The target is a 3-oxoacyl-[acyl-carrier protein] reductase from Actinomycetes: MSWRPCRWRRWRVDLSTADGAAQVVDEAVSRVGGIDVLVNNVGFVHPRPAGFASVTDDDWLATFNLDLMSAVRTTRAALPALLERAGSIVTVCSVNATLPDPLVVDYSAAKAACLSFFKSLSKELGPQGIRVNTVSPGPVATDLWLGTGGVAETVAGAGGDAGAVADSVAAGAATGRFTQPAEVGALIAFLASPLVGNLTGADIILDGGMTPTI

The starting design is a 67-residue minibinder: DDLDELRKAEDEDGNIVTYLPDHPVVQILRGLKPLVDAIDLPVVVVQDPDASPTGDPNDISYYILGR

Backbone model:
């Protein structure tokens, strides 16, 4: 098989506004003729080591605008195209939606809102042939967590050992390790596929067994 | 290997942007590849903003995958 030199297109848009989400959807429809699968994989976390009292209203609004409303706006914009093809939606949430962490109080709340919204949406869109599922990863091995200026370094603080923080987090999982981004992609692909057509409204935790409850 | 193709994206100006192999979006696309190879479907993947210390979390890249 001969592959094209580039199989995917990158578009930089401001997802904090309705115009950005609309532009992405319009470009997808015009270039590739429609949308079969929408993956919402937007999230950014700011550790709040000074606690809840230090988190300003502007911090809260920024977190909700990026971590919740970007997915809402993109989904709303994509919905006509998804309805036309009876497509599928997969959204990356977080174990923090159901296992809140005081270090990231605003992020945890935004991801809980995300779970609730996509569950509600699965009930609304199921009769129209659209499946809506979420993935809730634990810590994922990315620069957000493990890189310079990442979560592990922020938690360790000046003069602290980011490696010891990362090891402690990994030890909290039954598997003893971080989730890899490719594992998240594989689960998204499974959820998006027609192989299990009656699977909708589900949230699948992918955290190496970190979450202790059913 | 197939990773060399997954790390390349065409931007809105038609330029090729090449990502490091370990970039999270490239790794997510590796997990998605069996679905993409099995069926000819467009996928809109919303990139999680990489936690670059200098990155703007509101400046998000979308990736559109299709034939």
């Amino acid at each position: 098989m001969s592959w094209r030199p580039c199989r995917w297109r990158r578009w930089r848009v401001d997802l904090s506004t309705a115009d950005g989400a609309a532009q992405v959807v319009d470009e997808a429809v015009s270039r590739v003729g429609g949308i079969d699968v929408l993956v919402n994989n937007v999230g950014f976390v700011h550790p709040r080591p000074a606690g809840f009292a230090s988190v300003t209203d502007d911090d809260w609004l920024a977190t909700f605008n990026l971590d919740l409303m970007s997915a809402v706006r993109t989904t709303r914009a994509a919905l006509p195209a998804l309805l036309e093809r009876a497509g599928s939606i997969v959204t990356v949430c977080s174990v923090n939606a159901t296992l809140p962490d005081p270090l990231v109080v605003d992020y945890s709340a935004a991801k809980a809102a995300c779970l609730s919204f996509f569950k509600s949406l699965s009930k609304e869109l199921g009769p129209q042939g659209i499946r809506v599922n979420t993935v809730s990863p634990g810590p994922v091995a990315t620069d957000l967590w493990l890189g310079t200026g990442g979560v592990a370094e922020t938690v360790a603080g000046a003069g602290g050992d980011a490696g010891a923080v990362a090891d402690s987090v990994a030890a909290g999982a039954a598997t003893g390790r971080f989730t890899q981004p490719a594992e998240v992609g594989a689960l998204i692909a499974f959820l998006a596929s027609p192989l299990v057509g009656n699977l909708t409204g589900a949230d699948i935790i992918l955290d190496g067994g970190m979450t202790p409850t059913i | 290997d197939d990773l060399d193709e997954l790390r390349k994206a065409e931007d809105e100006d038609g330029n090729i942007v090449t990502y490091l192999p370990d970039h999270p979006v490239v790794q997510i696309l590796r997990g998605l590849k069996p679905l993409v190879d099995a069926i000819d479907l467009p996928v809109v993947v919303v990139q999680d903003p990489d936690a670059s210390p200098t990155g703007d979390p509101n400046d998000i890249s979308y990736y559109i995958l299709g034939r």

The site takes in the target's strand from W8 to V13, a second strand from D36 to V42, nearby helices bearing V24, A28 and T74, and a helical face from P181 to A192. The binder initially pairs its own strands with the first of these and rests its second helix on that face. All structures here are modeled, and the binding effects estimated from them have not been tested experimentally. Each candidate is compared with the parent, meaning the best design so far.

The first candidate combines Y19W and P24N. Binder Y19 lies against target W8 and hydrogen-bonds to target R10, while binder P24 touches target T142. The pair is predicted to be damaging, and no reliable pose emerges. Losing the tyrosine hydroxyl or the proline's rigidity could be responsible.

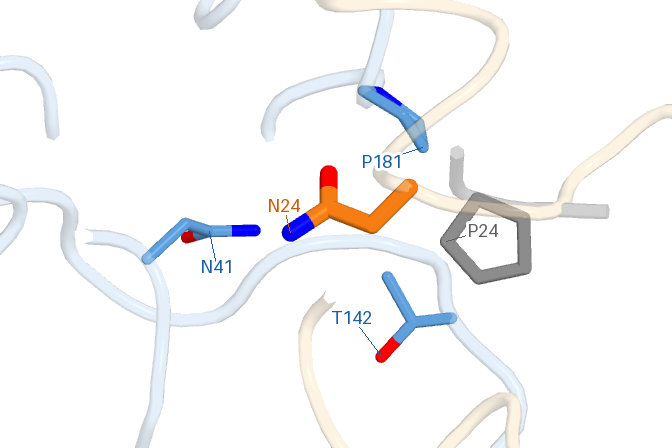
P24N near target N41, T142 and P181, with the old side chain gray, the new one orange and target residues blue. Only one of the repeated predictions is pictured each time, with dashes for its possible hydrogen bonds; only those that persist from model to model count as bonds in the text.

Next come A9D and G31D. Binder A9 rests on target W8, and binder G31 grazes the target helix around G185 and A189. The prediction is damaging, with no dependable placement of the binder. Both swaps put charge beside largely nonpolar surfaces, which may be the trouble.

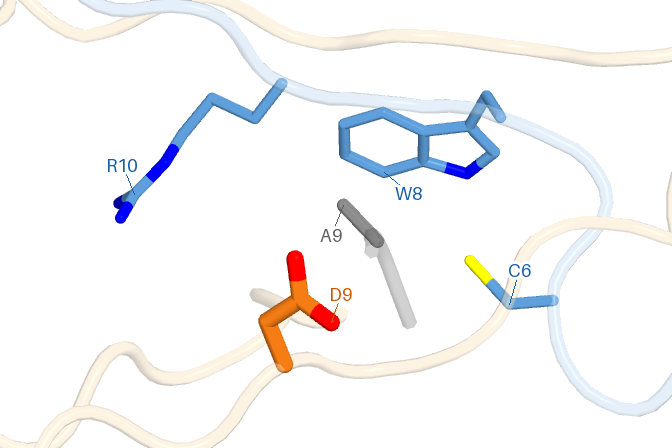
A9D, overlaid on the parent's pose, with target C6, W8 and R10.

V43P and Y63N alter two binder strands, where V43 brushes target V37 and Y63 lies on target W8 and R10. Together they are predicted to be damaging, and the binding mode becomes uncertain. Proline lacks the backbone NH used in strand pairing, and asparagine gives up an aromatic surface, so either could contribute.

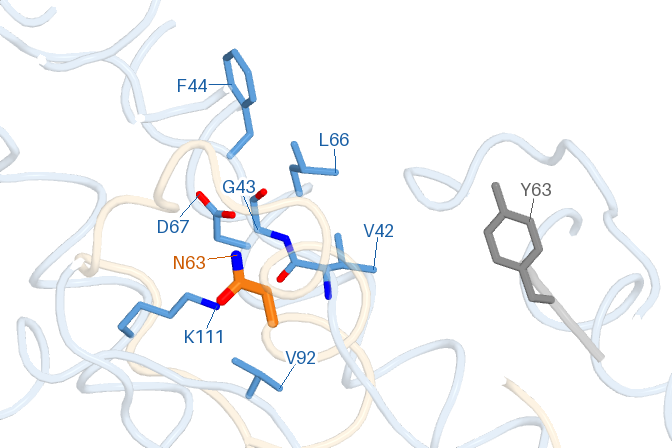
Y63N, overlaid on the parent's pose, with target V42, F44 and L66.

E12Q comes with Y62N. Binder E12 pairs with the backbone of target R10 and touches target W11. Binder Y62 pairs with target W11, sits among target V13, L15, V24 and T74, and hydrogen-bonds to that threonine. This too is predicted to be damaging, without a trustworthy pose. Asparagine is probably too small and polar to replace the ring, though E12Q is not cleared.

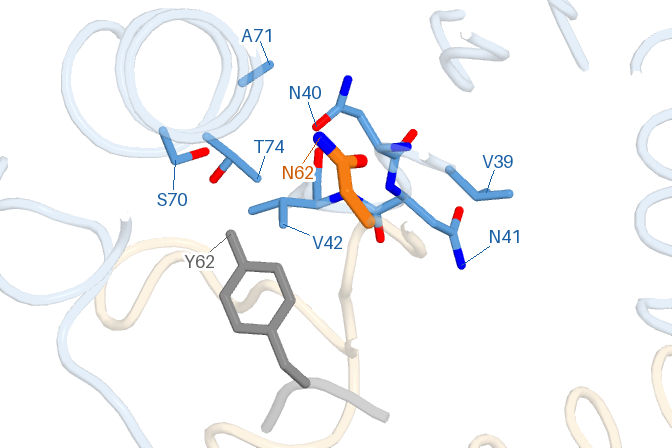
Y62N, overlaid on the parent's pose, with target V42, S70 and T74.

In the candidate with L6V and P53Y, the old binder L6 makes a backbone hydrogen bond to target W8, and P53 has no stable contact. The swaps are predicted to be tolerated, leaving binding essentially unchanged, and are not kept. Binder V6 preserves the bond and Y53 reaches target F44, but small losses elsewhere may offset that gain.

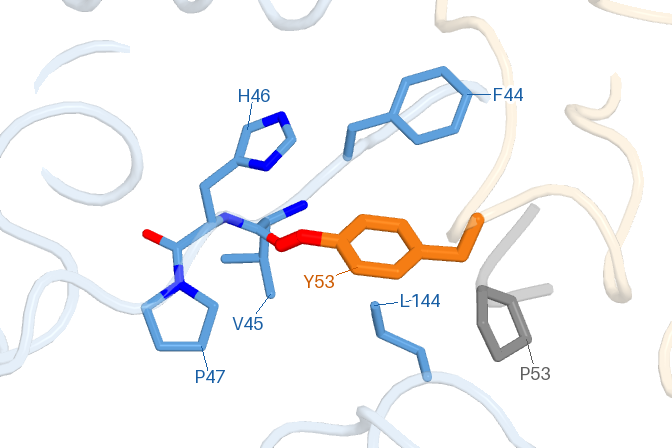
P53Y, with the parent overlaid on the new pose, near target F44, H46 and P47.

L41F and P42D change neighboring binder residues that both lean on target D36. They are predicted to be strongly advantageous, and this candidate becomes the parent. The pose shifts: binder F41 contacts target D36 and V37 and makes a backbone hydrogen bond to target R7, while binder D42 touches target V32 and forms a salt bridge with target R4. Binder D40 also bridges to target R7. Acidic groups plausibly suit this arginine-rich stretch, and removing proline may free the adjoining strand to pair, but neither swap is tested alone.

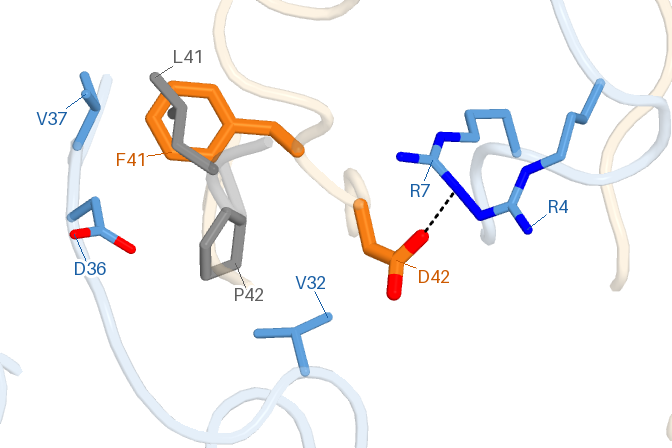
L41F and P42D, with the parent overlaid on the new pose, among target R4, R7, V32, D36 and V37.

F41W and P49W follow, replacing that phenylalanine on target D36 and V37 and a binder proline on target V13 and D14. The predicted effect is severely damaging. Binder W41 extends to target A192 and S193, W49 lands on target F44, and the shifted binder loses the salt bridges from its D40 and D42. The extra bulk may force a poorer seating.

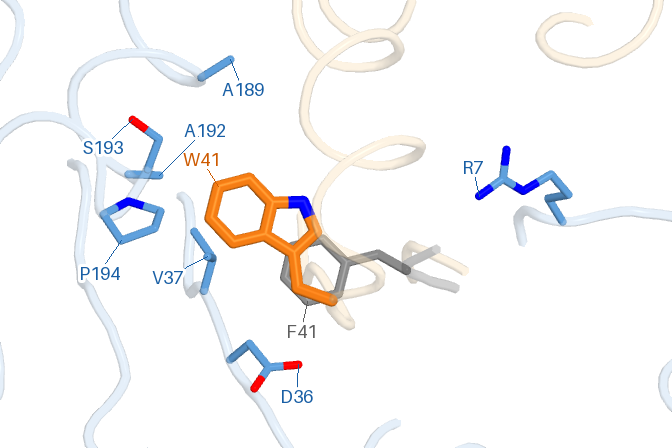
F41W with target R7, D36, V37, A192 and S193.

Another candidate pairs L6W with Y62Q. Binder L6 touches target W3 and bonds to target W8 through its backbone. Binder Y62 now nestles among target L15, N40, V42, S70 and T74, hydrogen-bonding to S70 and A71. These swaps are predicted to be very damaging. The pose moves, with binder W6 on target R7 and binder Q62 over by target W11, V13 and L15. Vacating the tyrosine's pocket is a likely cost, although W6 may add to it.

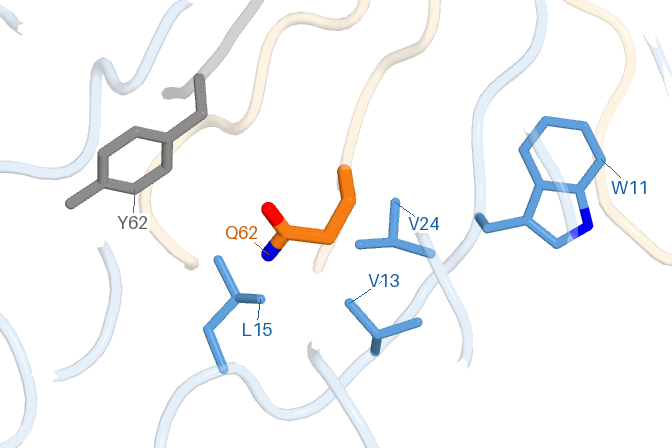
Y62Q, with the parent overlaid on the new pose, near target W11, V13, L15 and V24.

V43Y and L65M both sit in paired strands. Binder V43 bonds to the backbone of target R7 and R9 and touches W8 there, while binder L65 pairs with target D36 and V37 and rests on the valine. The combination is predicted to be highly damaging. Both new residues keep those contacts, and the scattered changes elsewhere do not explain so large a drop.

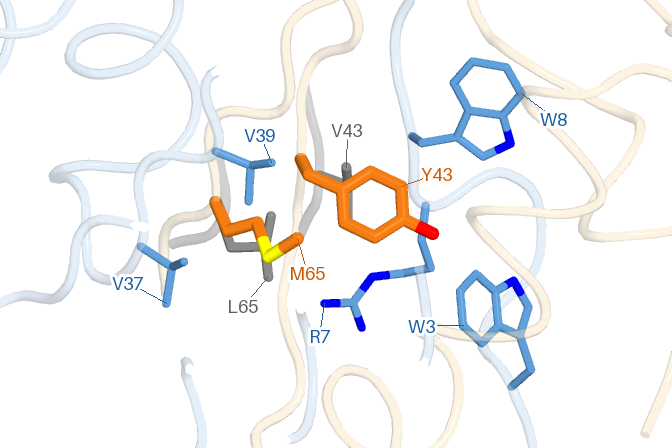
V43Y and L65M with target R7, W8, V37 and V39.

With K8R and S52L, the binder replaces a lysine whose backbone bonds to target W8 and a serine that skims target R10. A strongly damaging effect is predicted. Binder R8 keeps the bond and L52 finds target G147 and T148, but the pose shifts. Target R7 loses its links to binder D40 and F41 and gains binder E5 and K33 as neighbors. Repulsion from that lysine may be part of the penalty.

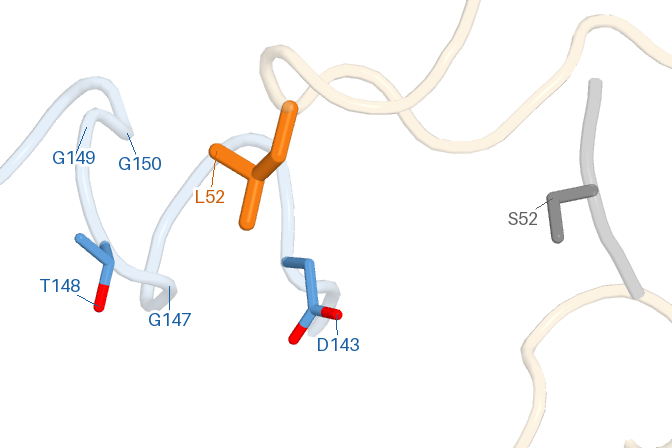
S52L, with the parent overlaid on the new pose, near target D143, G147 and T148.

G55S and G66A replace two binder glycines. G55 has no lasting contact, and G66 only grazes target V32, G34 and D36. The pair is predicted to be advantageous and is carried forward. Binder A66 settles against target V32, S55 brushes target D143, and binder E12 gains a salt bridge with target R10. The methyl group may fill a small nonpolar gap, and either swap could reduce backbone flexibility.

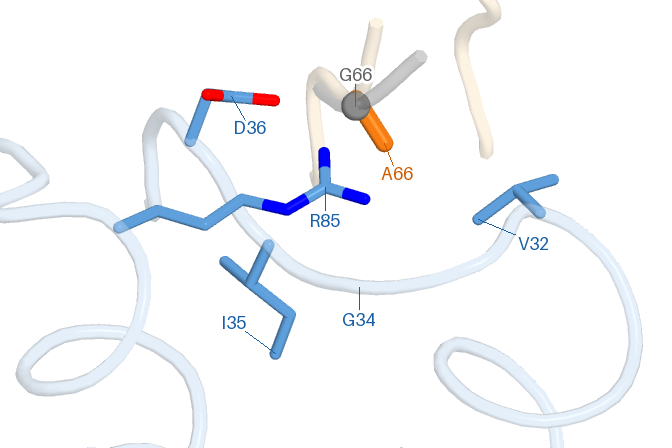
G66A with target V32, G34, I35 and D36.

L20A and D48P fall in binder loops, where L20 makes no consistent contact and D48 lightly meets target R12 and V13. The prediction is advantageous, making this the new parent. Neither position gains a contact, but elsewhere binder E5 and E10 meet target R7 and C6, and binder D42 again bridges to target R4. The benefit seems indirect, perhaps from proline stiffening its loop.

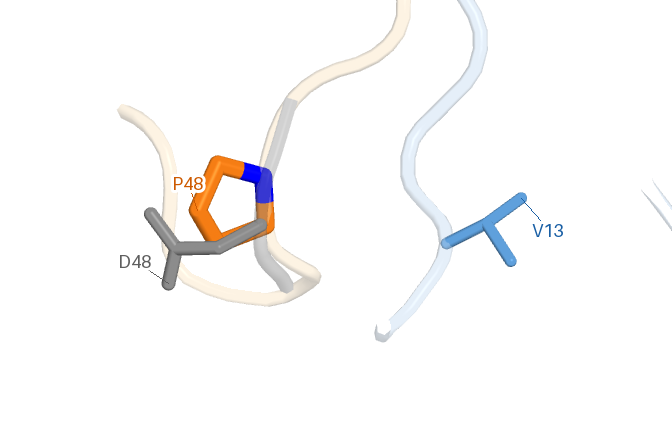
D48P beside target V13.

V45I is then combined with P49W. Binder V45 touches target W8 and pairs with target R9 and W11, and binder P49 lies on target V13 and D14. Predicted binding suffers, so the pair counts as damaging. Binder I45 keeps its contacts and W49 adds backbone bonds to target R12 and V13, yet binder K8 and Y19 lose hold of target W8. Local gains may come at the expense of the wider fit.

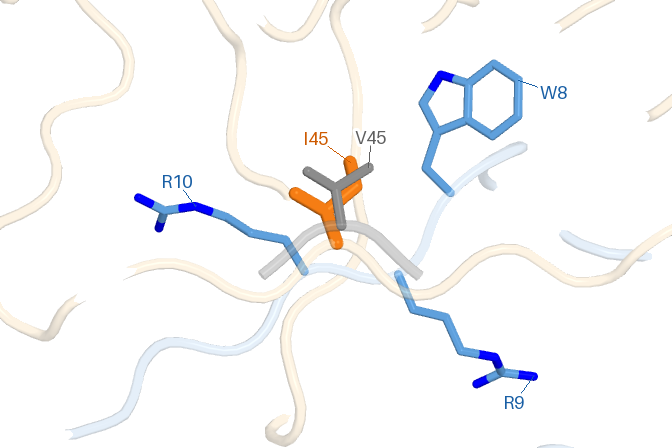
V45I with target W8, R9 and R10.

For I28P and D59I, the old binder I28 rests on target P181, while D59 hydrogen-bonds to target N41, pairs with target G43 and touches target L144. This candidate is predicted to be damaging. Binder P28 still meets target P181, but I59 retains only the backbone pairing, and binder P24 and Q27 each lose a contact. The missing polar bond and a proline within the helix are both plausible causes.

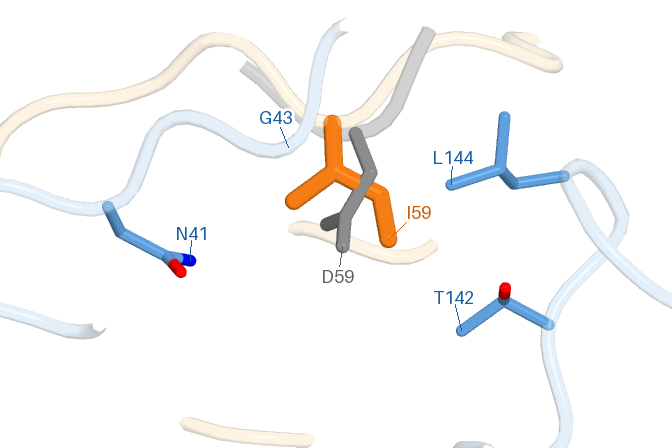
D59I with target N41, G43, T142 and L144.

V44Y and L65Q replace a binder valine on target R9 and W11 and the leucine on target V37. They are predicted to be severely damaging. Binder Y44 reaches target R31 as well, while Q65 keeps its backbone pairing but no longer rests on target V37. Binder F41 also leaves that valine, suggesting that a hydrophobic cluster has loosened.

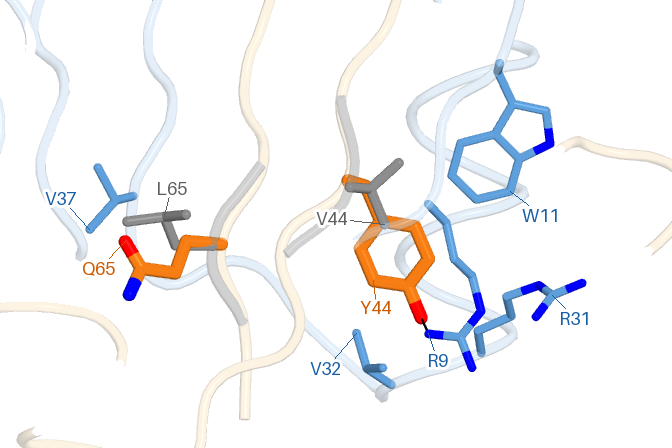
V44Y and L65Q with target R9, W11, R31 and V37.

Y62W and A66D alter the binder tyrosine that hydrogen-bonds to target S70 and the alanine against target V32. The outcome is predicted to be very damaging. In a shifted pose, binder W62 lies along target W11, V13, V24, E27 and A28, and binder D66 bridges to target R4 and R9, while binder D42 loses its bridge. The larger ring may not fit the tyrosine's pocket, and aspartate may suit the valine surface poorly.

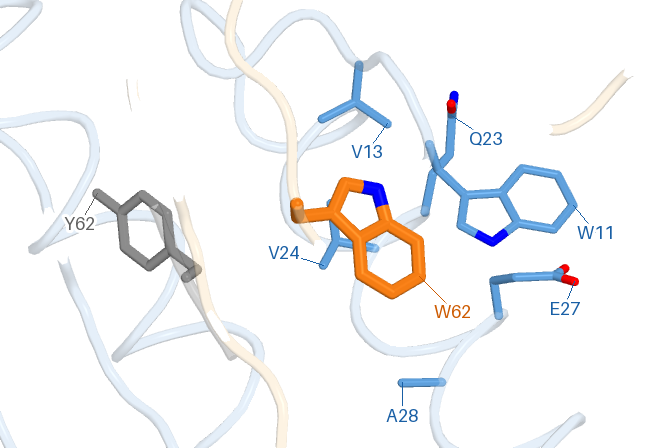
Y62W, with the parent overlaid on the new pose, near target W11, V13, V24 and A28.

D11E accompanies L65F. Binder D11 only brushes target R10, whereas binder L65 pairs with target D36 and V37. The swaps are predicted to be highly damaging, and no credible pose results. The ring might crowd target V37, but that remains a guess.

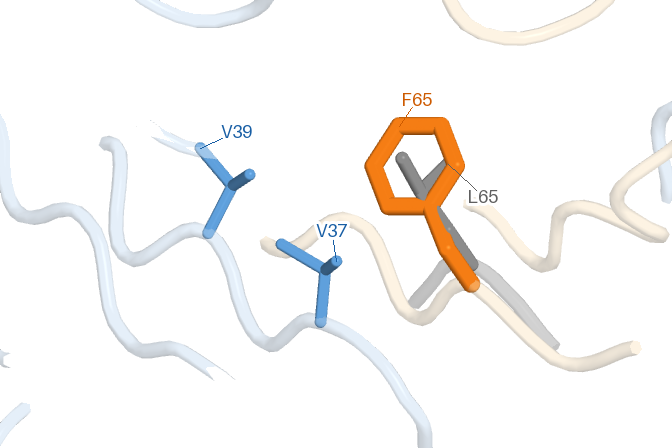
L65F with target V37 and V39.

The best design carries L20A, L41F, P42D, D48P, G55S and G66A. It has a confidently modeled interface and is predicted to bind far better than the start: DDLDELRKAEDEDGNIVTYAPDHPVVQILRGLKPLVDAIDFDVVVVQPPDASPTSDPNDISYYILAR

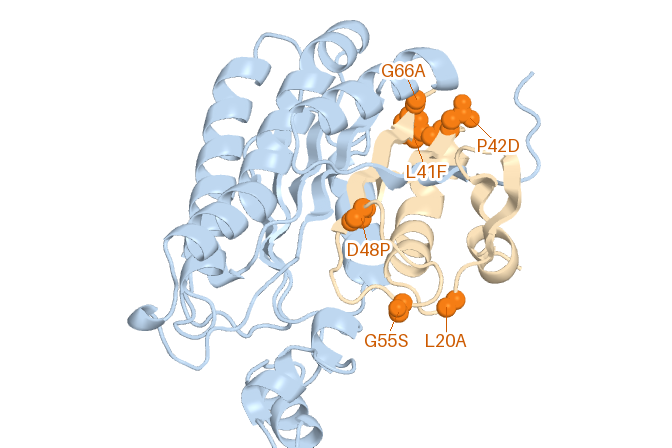
The final complex, with the target pale blue, the binder pale orange and side chains that differ from the start as orange spheres.

For this target, the predictions favor a binder that pairs backbones along two stretches: binder positions 43 to 47 with target R9 to V13, and binder 59 to 65 with target D36 to G43. They favor keeping the valines at binder 43 to 45, tyrosine at 62 to pack and hydrogen-bond near target S70, and leucine at 65 on target V37. Alanine at binder 66 suits target V32, and phenylalanine at 41 with aspartate at 42 suits the edge formed by target V37 and R4. Binder A9, Y19, V25 and L29 surround target W8, while binder I28, L32 and L35 supply nonpolar cover for the target helix from P181 to A192.

The models argue against proline within the paired strands or at binder 28, tryptophan at binder 41 or 49, charge against nonpolar patches, and the replacements tried at binder 62 and 65. Since every swap came with a partner, these preferences are inferences, best supported where several substitutions at one position point the same way.